Target, the molybdate transport system regulatory protein from Lachnospiraceae (possibly one domain of it): MNYNYKVWLVNDDNVKFFGTGPMNLLKKTNELGSLNKAAQEMNMSYSKAFALIKKCENELSTKLLIRQVGGRDGGGSYITEEAKEFIQKYDDFNRRSNDAIKKIYNEIF

Starting nanobody: QVQLQESGGGLVQAGGSLRLSCAASGSIGRIYVVTWYRQAPGKQREWVATMAFNGDTEYASSVEGRFTLSRDNAKNTVYLQMNSLKPEDTAVYYCNLDTDRGDYWGQGTQVTVSS

The two are predicted to dock like this:
């Protein structure tokens, strides 16, 4: 017997705006220097990728993605320091939440 | 000094249609990404639709099948066609253009859908 759970972030209207999908997209963008390449590797349409980023930026009231003007391959992309900090917080939240839930699970079952 | 202005808002009965437009007052260069948001009174601004540089579109589930993004690069103008309007579509609508010269926001246009 084991357990599973999901954790995602919602706004004050209980609308999901962040989870593993947007986090992985931002991480791959940082690694590849291109949102377009990250979307391709994730088998995600460009419009879906941009929509995910635009939703997150709207909810956080901050830029998460910056396009490099004059870059090759349609202008390179990179994530902002704010995006890196937010990803770090979300990763820490997930890890600590999983540890806490595992402890409760082992106590009850 | 580039400014965006949305237009085409107004009062419409439920089931009606409106076409919003967003035009720049100067050169913005090539439009890379088009995004529309809306904000109803007392609510947070929400994402409505996005068009990528290749013409691909993504819509919020609440508007999919009723709203259509398009653009006219010759006029440097983007459009949101809104059909089958519902009272819950009542909001201020904002356009956002990500271009090779910058990221531009419009000032908003009011859409009111009556029962």
């Amino acid at each position: 017997m084991n357990y599973n759970y999901k954790v995602w972030l919602v706004n004050d209207d209980n609308v999901k705006f962040f989870g593993t999908g947007p986090m992985n997209l931002l991480k791959k963008t940082n690694e590849l220097g291109s949102l377009n390449k990250a979307a391709q590797e994730m088998n995600m349409s460009y419009s879906k990728a941009f929509a995910l980023i635009k939703k997150c930026e709207n909810e956080l009231s901050t830029k998460l993605l910056i396009r490099q003007v004059g870059g090759r391959d349609g202008g390179g992309s990179y994530i902002t320091e704010e995006a890196k900090e937010f990803i770090q917080k979300y990763d820490d939240f997930n890890r600590r939440s999983n540890d806490a839930i595992k402890k409760i699970y082992n106590e009850i079952f | 000094q580039v400014q965006l202005q949305e237009s085409g808002g107004g009062l419409v009965q439920a089931g009606g249609s409106l076409r919003l437009s967003c035009a720049a007052s100067g050169s913005i260069g090539r439009i890379y990404v088009v995004t529309w948001y809306r904000q109803a009174p007392g609510k947070q601004r929400e994402w409505v639709a996005t068009m990528a540089f290749n013409g691909d579109t993504e819509y919020a589930s609440s508007v999919e099948g009723r709203f259509t993004l398009s653009r006219d690069n010759a006029k440097n103008t983007v459009y949101l066609q809104m059909n089958s309007l519902k009272p819950e579509d009542t909001a201020v609508y904002y356009c956002n253009l990500d271009t090779d010269r910058g990221d531009y926001w419009g000032q908003g246009t009011q859409v009111t859908v009556s029962s």

The site was a largely helical face of the target, with aromatic Tyr46 and Phe50, small Ser47 and Ala51, and Lys48, Lys54, Lys55 and Asn58. Beside it lay Lys63 in a loop and Arg67 on a strand. The nanobody met this positively charged surface with all three CDRs and with framework residues Tyr37, Arg45 and Trp47. Numbering ran sequentially along each chain, not by an antibody scheme. Nothing was measured at the bench: every structure and every outcome was computed.

Round 1 tried Y32K + N96D. The binder's Tyr32, in CDR1, had hydrogen-bonded to target Asn36 and rested on Phe50 and Arg67, while its Asn96, in CDR3, had hydrogen-bonded to target Lys54. Given these mutations, the variant was expected to fall far short of the starting design in binding. No reliable pose emerged. A lysine beside the target's Arg67 may have been repelled.

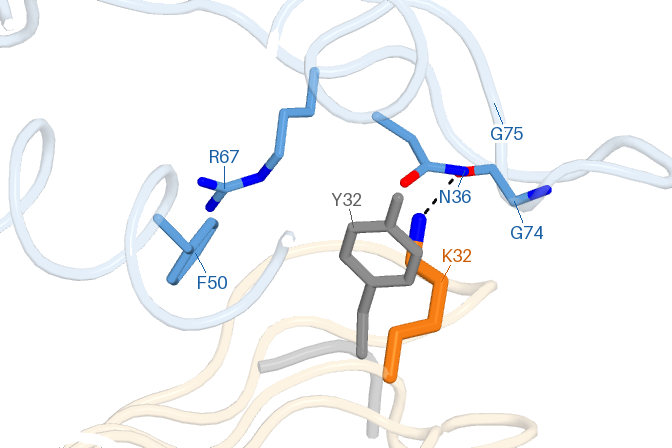
Y32K near target Asn36, Phe50 and Arg67, with the old side chain gray, the new one orange and target residues blue. The close-ups each come from a single predicted structure, whose polar contacts are dashed; the description keeps to bonds found in a majority of the models.

Round 2 tried R30G + D103Y. Arg30 in CDR1 had made no lasting contact, and Asp103 in CDR3 had formed a salt bridge with target Lys63. With this pair, the binder was predicted to grip the target better, and both mutations were kept. Tyr103 lay against target Lys63 and hydrogen-bonded to Lys54, which lost its bond to binder Asn96. Gly30 grazed target Arg72, and binder Asp100 gained a salt bridge to that arginine. Tyrosine may have suited the lysines by offering both a ring and a hydroxyl, though removing a positive charge could also have helped.

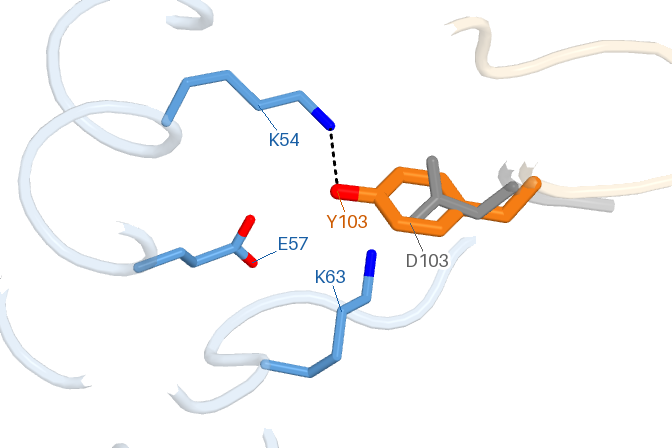
D103Y with target Lys54, Glu57 and Lys63.

Round 3 tried Y32G + T50K + T57S. Binder Tyr32 now touched target Asn36, Phe50, Arg67, Arg72 and the Gly74 backbone. In CDR2, Thr50 had sat on target Ala51, and the Thr57 backbone had bonded to target Ser47. Once these were made, the modelled grip was far looser than that of the best design so far, with no dependable placement. Glycine gave up the ring's contacts, and lysine was probably too long for the space over the helix.

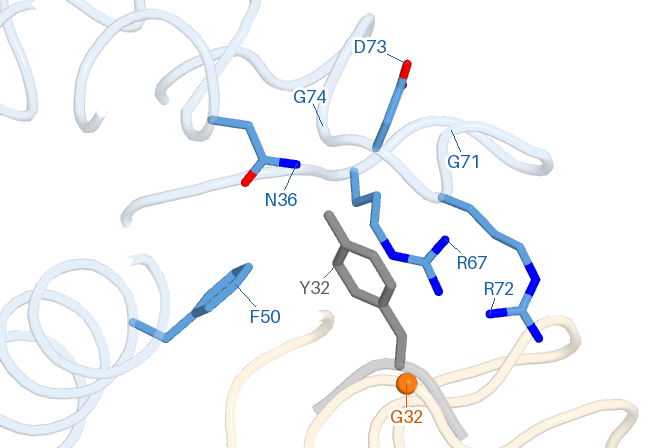
Y32G with target Asn36, Phe50, Arg67 and Arg72.

Round 4 tried F53L + Y103L. The binder's Phe53, in CDR2, had nestled against target Asn36, Tyr46 and Phe50, and its Tyr103 had engaged target Lys54 and Lys63. The variant was expected to bind far more weakly than the best design so far, and its position on the target was uncertain. Leucine could not supply the hydrogen bond of Tyr103, but either mutation could have been responsible.

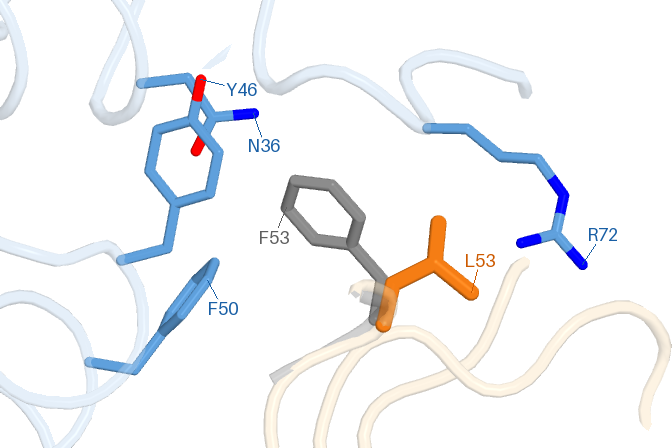
F53L with target Asn36, Tyr46 and Phe50.

Round 5 tried E58V + D98S + Y103M. Glu58 in CDR2 had stretched along target Ser47, Lys48 and Ala51. In CDR3, Asp98 had paired with target Arg67, and Tyr103 with Lys54 and Lys63. With these mutations, the predicted grip was much worse, and no convincing complex formed. Removing acidic side chains from opposite a basic surface was a plausible cause.

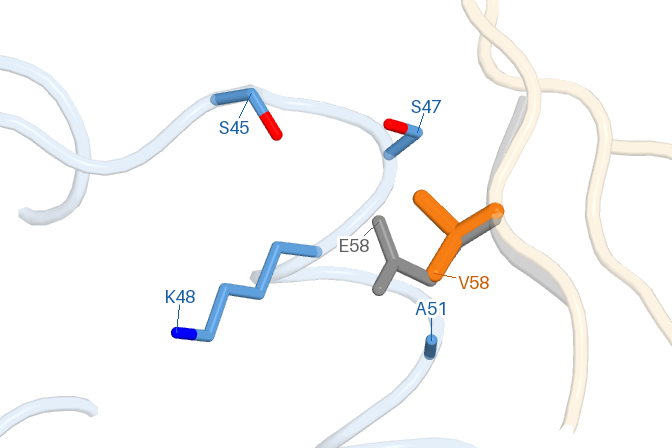
E58V with target Ser47, Lys48 and Ala51.

Round 6 tried G30A + E58D + T99D. Binder Gly30 had brushed target Arg72, Glu58 had lain along target Ser47, Lys48 and Ala51, and the backbone of Thr99 in CDR3 had bonded to target Arg67. Once all were made, the binder was computed to hold far more loosely than the best design so far, without a trustworthy pose. Aspartate kept the charge at position 58 but shortened its reach, which may have mattered.

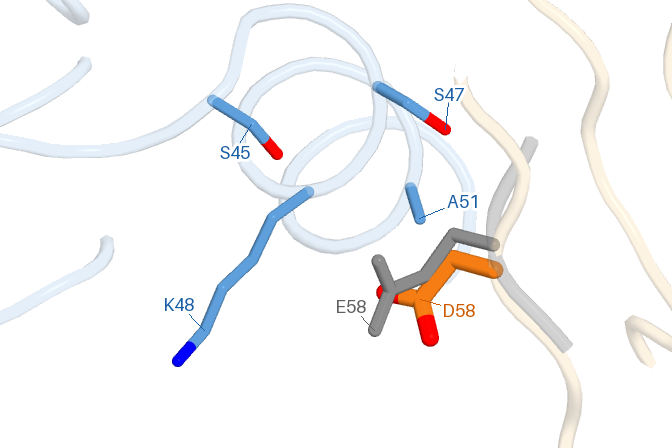
E58D with target Ser45, Ser47, Lys48 and Ala51.

Round 7 tried E58D + D100R + Y103E. Binder Glu58 had covered target Ser47, Lys48 and Ala51, Asp100 in CDR3 had paired with target Arg72, and Tyr103 had met target Lys54 and Lys63. Given these mutations, binding was expected to fall well below the best design so far. The nanobody docked differently: its Asp58 reached target Tyr46 and Arg67, its Arg100 reached target Asn11 and Glu59, and its Glu103 found no stable partner. The new salt bridges apparently did not make up for the original arrangement.

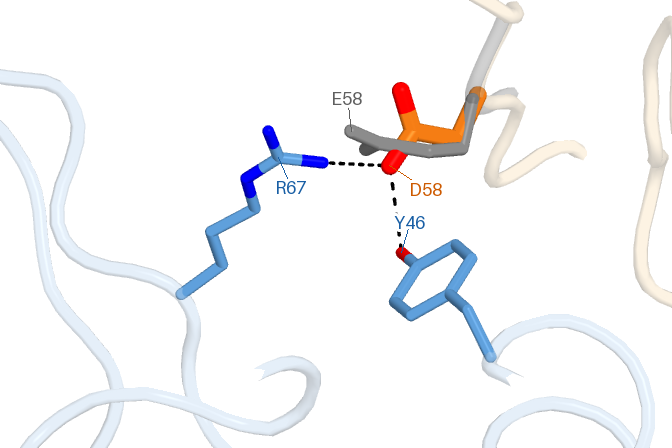
E58D with target Tyr46 and Arg67.

Round 8 tried Y32L + F53P. Binder Tyr32 had spanned target Asn36, Phe50, Arg67, Arg72 and Gly74, and Phe53 had leaned on target Asn36, Tyr46 and Phe50. With this pair, the binder was predicted to grip better, and it became the best design so far. Leu32 touched only target Arg67, while Pro53 stayed on target Tyr46 and Phe50. In the framework, Tyr37 bonded to the target's Lys54 backbone and Gln44 reached target Asp13. Binder Asp98 and Thr99 lost their bonds to target Arg67, and Thr50 eased off target Ala51. Proline stacks well on aromatic rings, and the trimmer pair may have let the framework settle closer.

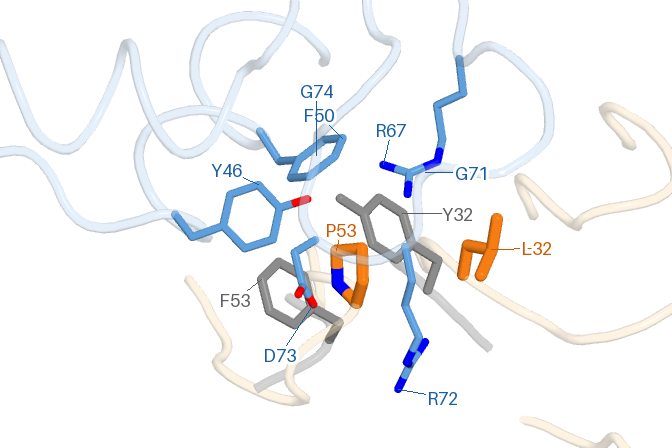
Y32L + F53P with target Tyr46, Phe50 and Arg67.

Round 9 tried P53F + Y103E. Binder Pro53 had rested on target Tyr46 and Phe50, and Tyr103 on target Lys63. Once these were made, the modelled grip was looser than that of the best design so far. Phe53 touched target Asn36, Tyr46, Phe50 and Asp73, Glu103 formed salt bridges with target Lys54 and Lys63, and binder Thr50 regained target Ala51. However, binder Leu32 left target Arg67, and the framework bonds gained in round 8 disappeared. The local gains seemed to come at the cost of the overall fit.

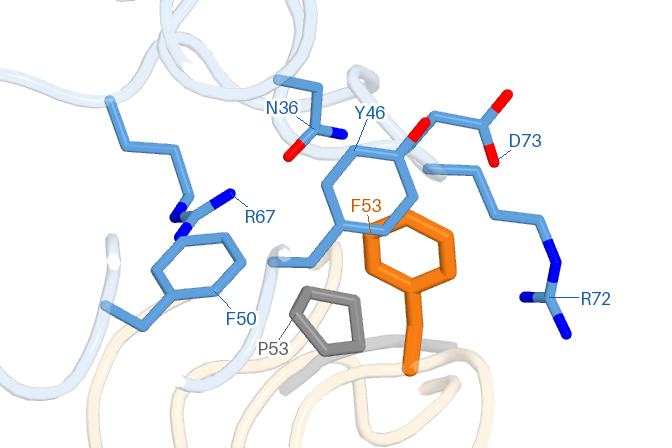
P53F with target Asn36, Tyr46, Phe50 and Asp73.

Round 10 tried D56N + E58K, both in CDR2. Asp56 had only skimmed target Ser47, whereas Glu58 had hydrogen-bonded to it and lain along target Lys48 and Ala51. The variant was expected to trail the best design so far by a wide margin, and it could not be placed reliably. A positive charge next to the target's Lys48 was the likelier problem.

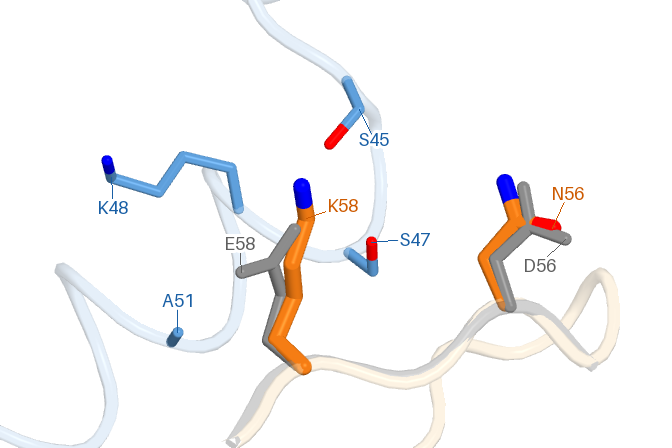
D56N + E58K with target Ser47, Lys48 and Ala51.

Round 11 tried V33G + T50S + T57I. Val33 in CDR1 had pressed on target Phe50. Binder Thr50 had lightly touched target Phe50, Ala51 and Lys54, and Thr57 had grazed target Ser47. With these mutations, the predicted grip improved, and all were carried forward. Gly33 hardly reached target Phe50, but Ser50 settled onto Phe50 and Ala51, and binder Asp98 also met that ring. Binder Tyr103 bonded to the target's Arg67 backbone, and Arg45 came to rest on target Asn58. Ile57 stayed marginal, while binder Ala52 lost target Tyr46 and Asp98 lost a salt bridge to target Lys63. Smaller side chains probably let the helix seat more snugly.

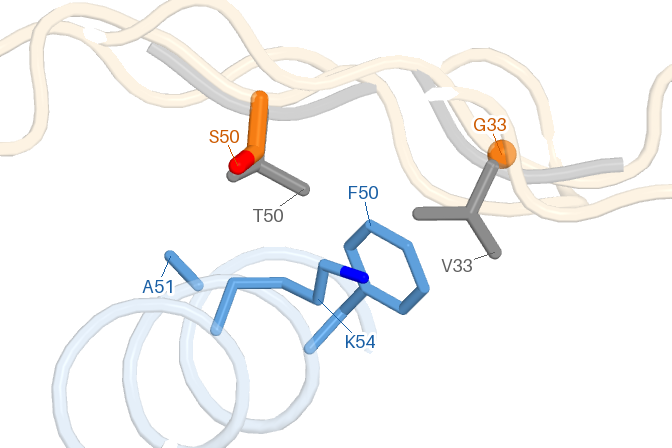
V33G + T50S with target Phe50, Ala51 and Lys54.

Round 12 tried G33V + Y103E. Binder Gly33 had skimmed target Phe50, and Tyr103 had lain on target Lys63 and Ile66 while bonding to the Arg67 backbone. Once these were made, the binder was computed to hold far more loosely than the best design so far. Val33 touched target Phe50 again, but binder Ser50 lost that contact. Glu103 made only a salt bridge to target Lys63. Framework Lys43 met target Asp13, but Tyr37 lost its bond to target Lys54 and Arg45 its packing on target Asn58. Valine had been tolerated earlier, so suspicion fell more on losing the tyrosine.

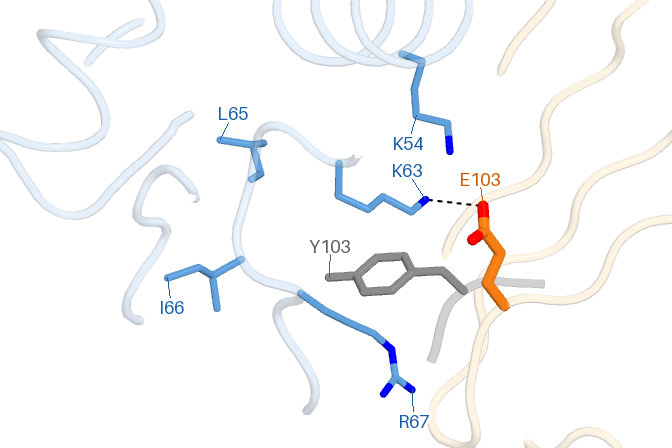
Y103E with target Lys54, Lys63, Ile66 and Arg67.

Round 13 tried S50M + D100I. Binder Ser50 had fitted against target Phe50 and Ala51, and Asp100 no longer had a regular partner. Given this pair, the variant was expected to bind far less well than the best design so far, and no credible pose was found. Methionine, like lysine earlier, was probably too large for a spot that accepted serine or threonine.

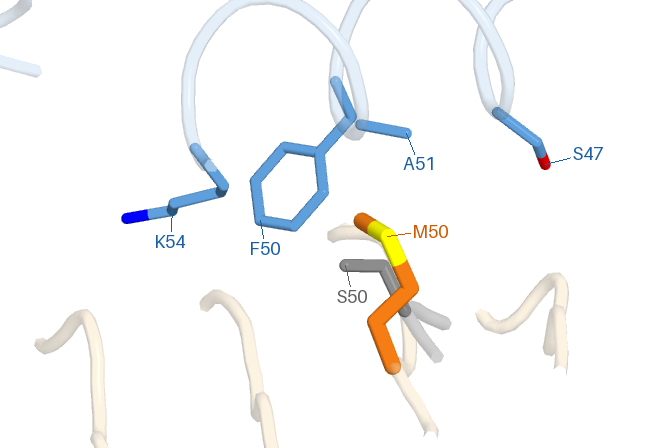
S50M with target Ser47, Phe50, Ala51 and Lys54.

Round 14 tried G33L + D56Y. Binder Gly33 and Asp56 had made only glancing contact with target Phe50 and Ser47, respectively. With these mutations, the predicted grip was much worse and the docking unresolved. Such faint contacts explained little, although leucine may have crowded the target's Phe50.

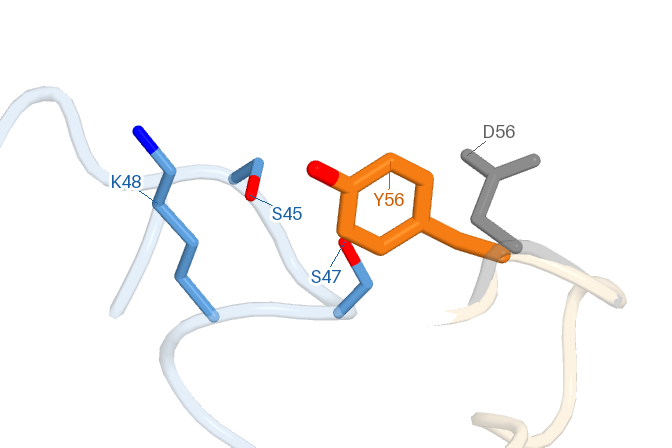
D56Y with target Ser45, Ser47 and Lys48.

Round 15 tried L32I + D56K + D98Y. Binder Leu32 had leaned on target Arg67, Asp56 had brushed target Ser47, and Asp98 had touched target Phe50 while forming a salt bridge with Lys54. Once these were made, the modelled hold was far looser than that of the best design so far, with no settled pose. Losing the salt bridge and adding positive charge both seemed ill suited to this basic face.

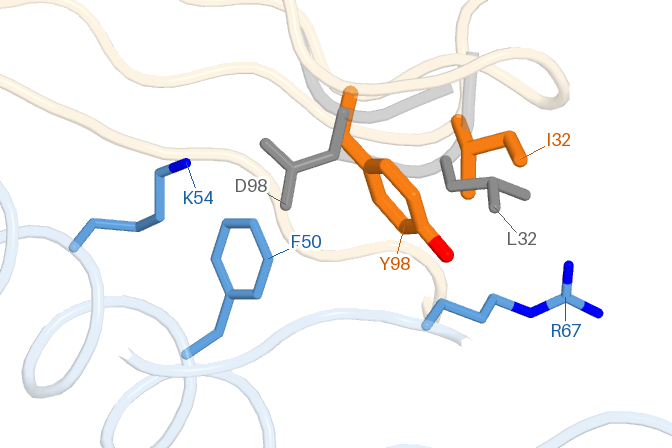
L32I + D98Y with target Phe50, Lys54 and Arg67.

Round 16 tried T35M + N54S + E58K. Thr35 in CDR1 had sat against target Lys54, and Asn54 in CDR2 against target Tyr46. Binder Glu58 had engaged target Ser47, Lys48 and Ala51. The variant was expected to fall far short of the best design so far in binding, and its placement was unreliable. The charge reversal from round 10 was again a suspect, as was methionine's bulk.

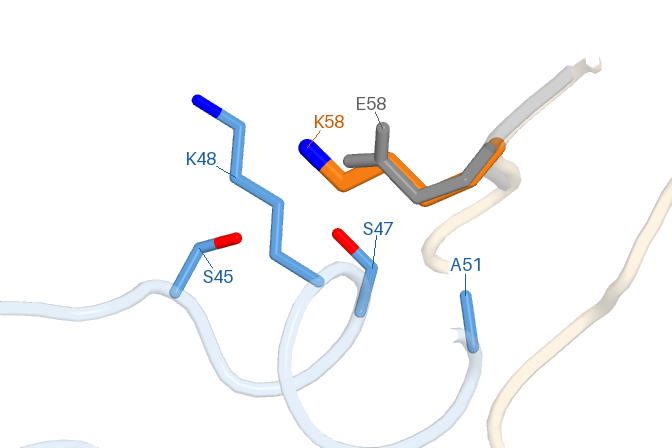
E58K with target Ser47, Lys48 and Ala51.

Round 17 tried G33V + T35Y + D98Q. Binder Gly33 had grazed target Phe50, Thr35 had abutted target Lys54, and Asp98 had contacted both. With these mutations, the binder was predicted to grip much worse, and no clear pose resulted. Tyrosine may have crowded the target's Lys54 just as glutamine removed its charged partner.

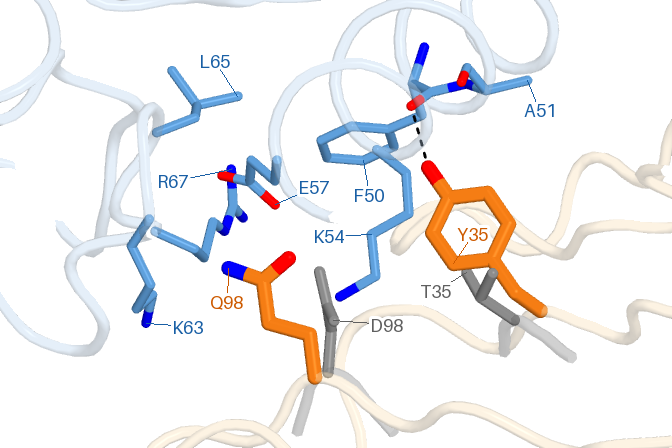
T35Y + D98Q with target Phe50, Lys54 and Arg67.

Round 18 tried A52F + P53V, both in CDR2. Ala52 had tucked against target Ser47 and Phe50, and Pro53 against target Tyr46 and Phe50. Once these were made, the computed grip was far looser than that of the best design so far, without a dependable pose. A ring probably did not fit in alanine's place, and losing proline may have reshaped the loop.

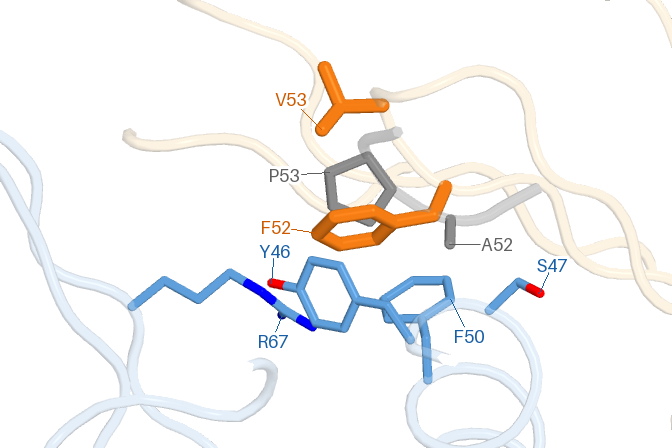
A52F + P53V with target Tyr46, Ser47 and Phe50.

The best design overall came from round 11 and carried R30G + Y32L + V33G + T50S + F53P + T57I + D103Y. It had a confident modelled interface and was predicted to bind far better than the start.

Final nanobody: QVQLQESGGGLVQAGGSLRLSCAASGSIGGILGVTWYRQAPGKQREWVASMAPNGDIEYASSVEGRFTLSRDNAKNTVYLQMNSLKPEDTAVYYCNLDTDRGYYWGQGTQVTVSS

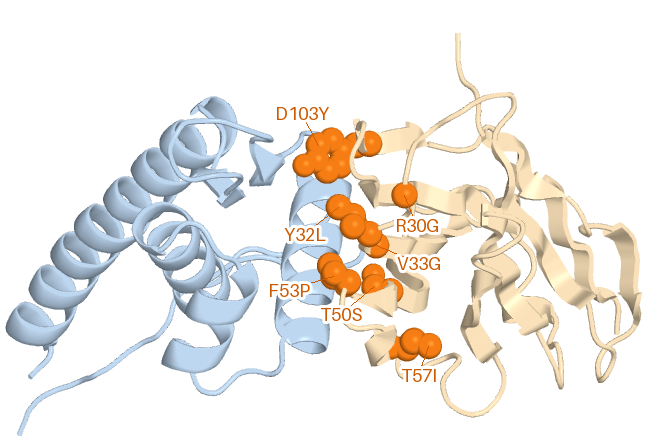
The final complex, with the target pale blue, the binder pale orange and side chains that differ from the start as orange spheres.

No mutation was tested alone, so individual preferences remained inferences. The predictions favored compact binder residues over the target's helix: Gly33, Ser50 and Ala52 around its Phe50, Thr35 against its Lys54, and Pro53 on its Tyr46 and Phe50. Around these, they favored Leu32 on target Arg67, Glu58 reaching target Ser47 and Lys48, Asp98 and Asn96 pairing with target Lys54, and Tyr103 offering a ring and a hydrogen bond along target Lys63, Ile66 and Arg67. The framework, never mutated, also carried the interface, with Tyr37, Arg45 and Trp47 on target Ala51, Lys54, Lys55 and Asn58, and Gln44 on the target loop from Asn11 to Asp13.

The predictions disfavored variants with bulky side chains at binder positions 35, 50 or 52, with added lysine or arginine, or with Glu58 or Asp98 replaced. Extra negative charge was no general remedy, since every variant with Glu103 fared worse despite its salt bridges. What the predictions favored was a close fit to the helix, with acids and a tyrosine placed around it.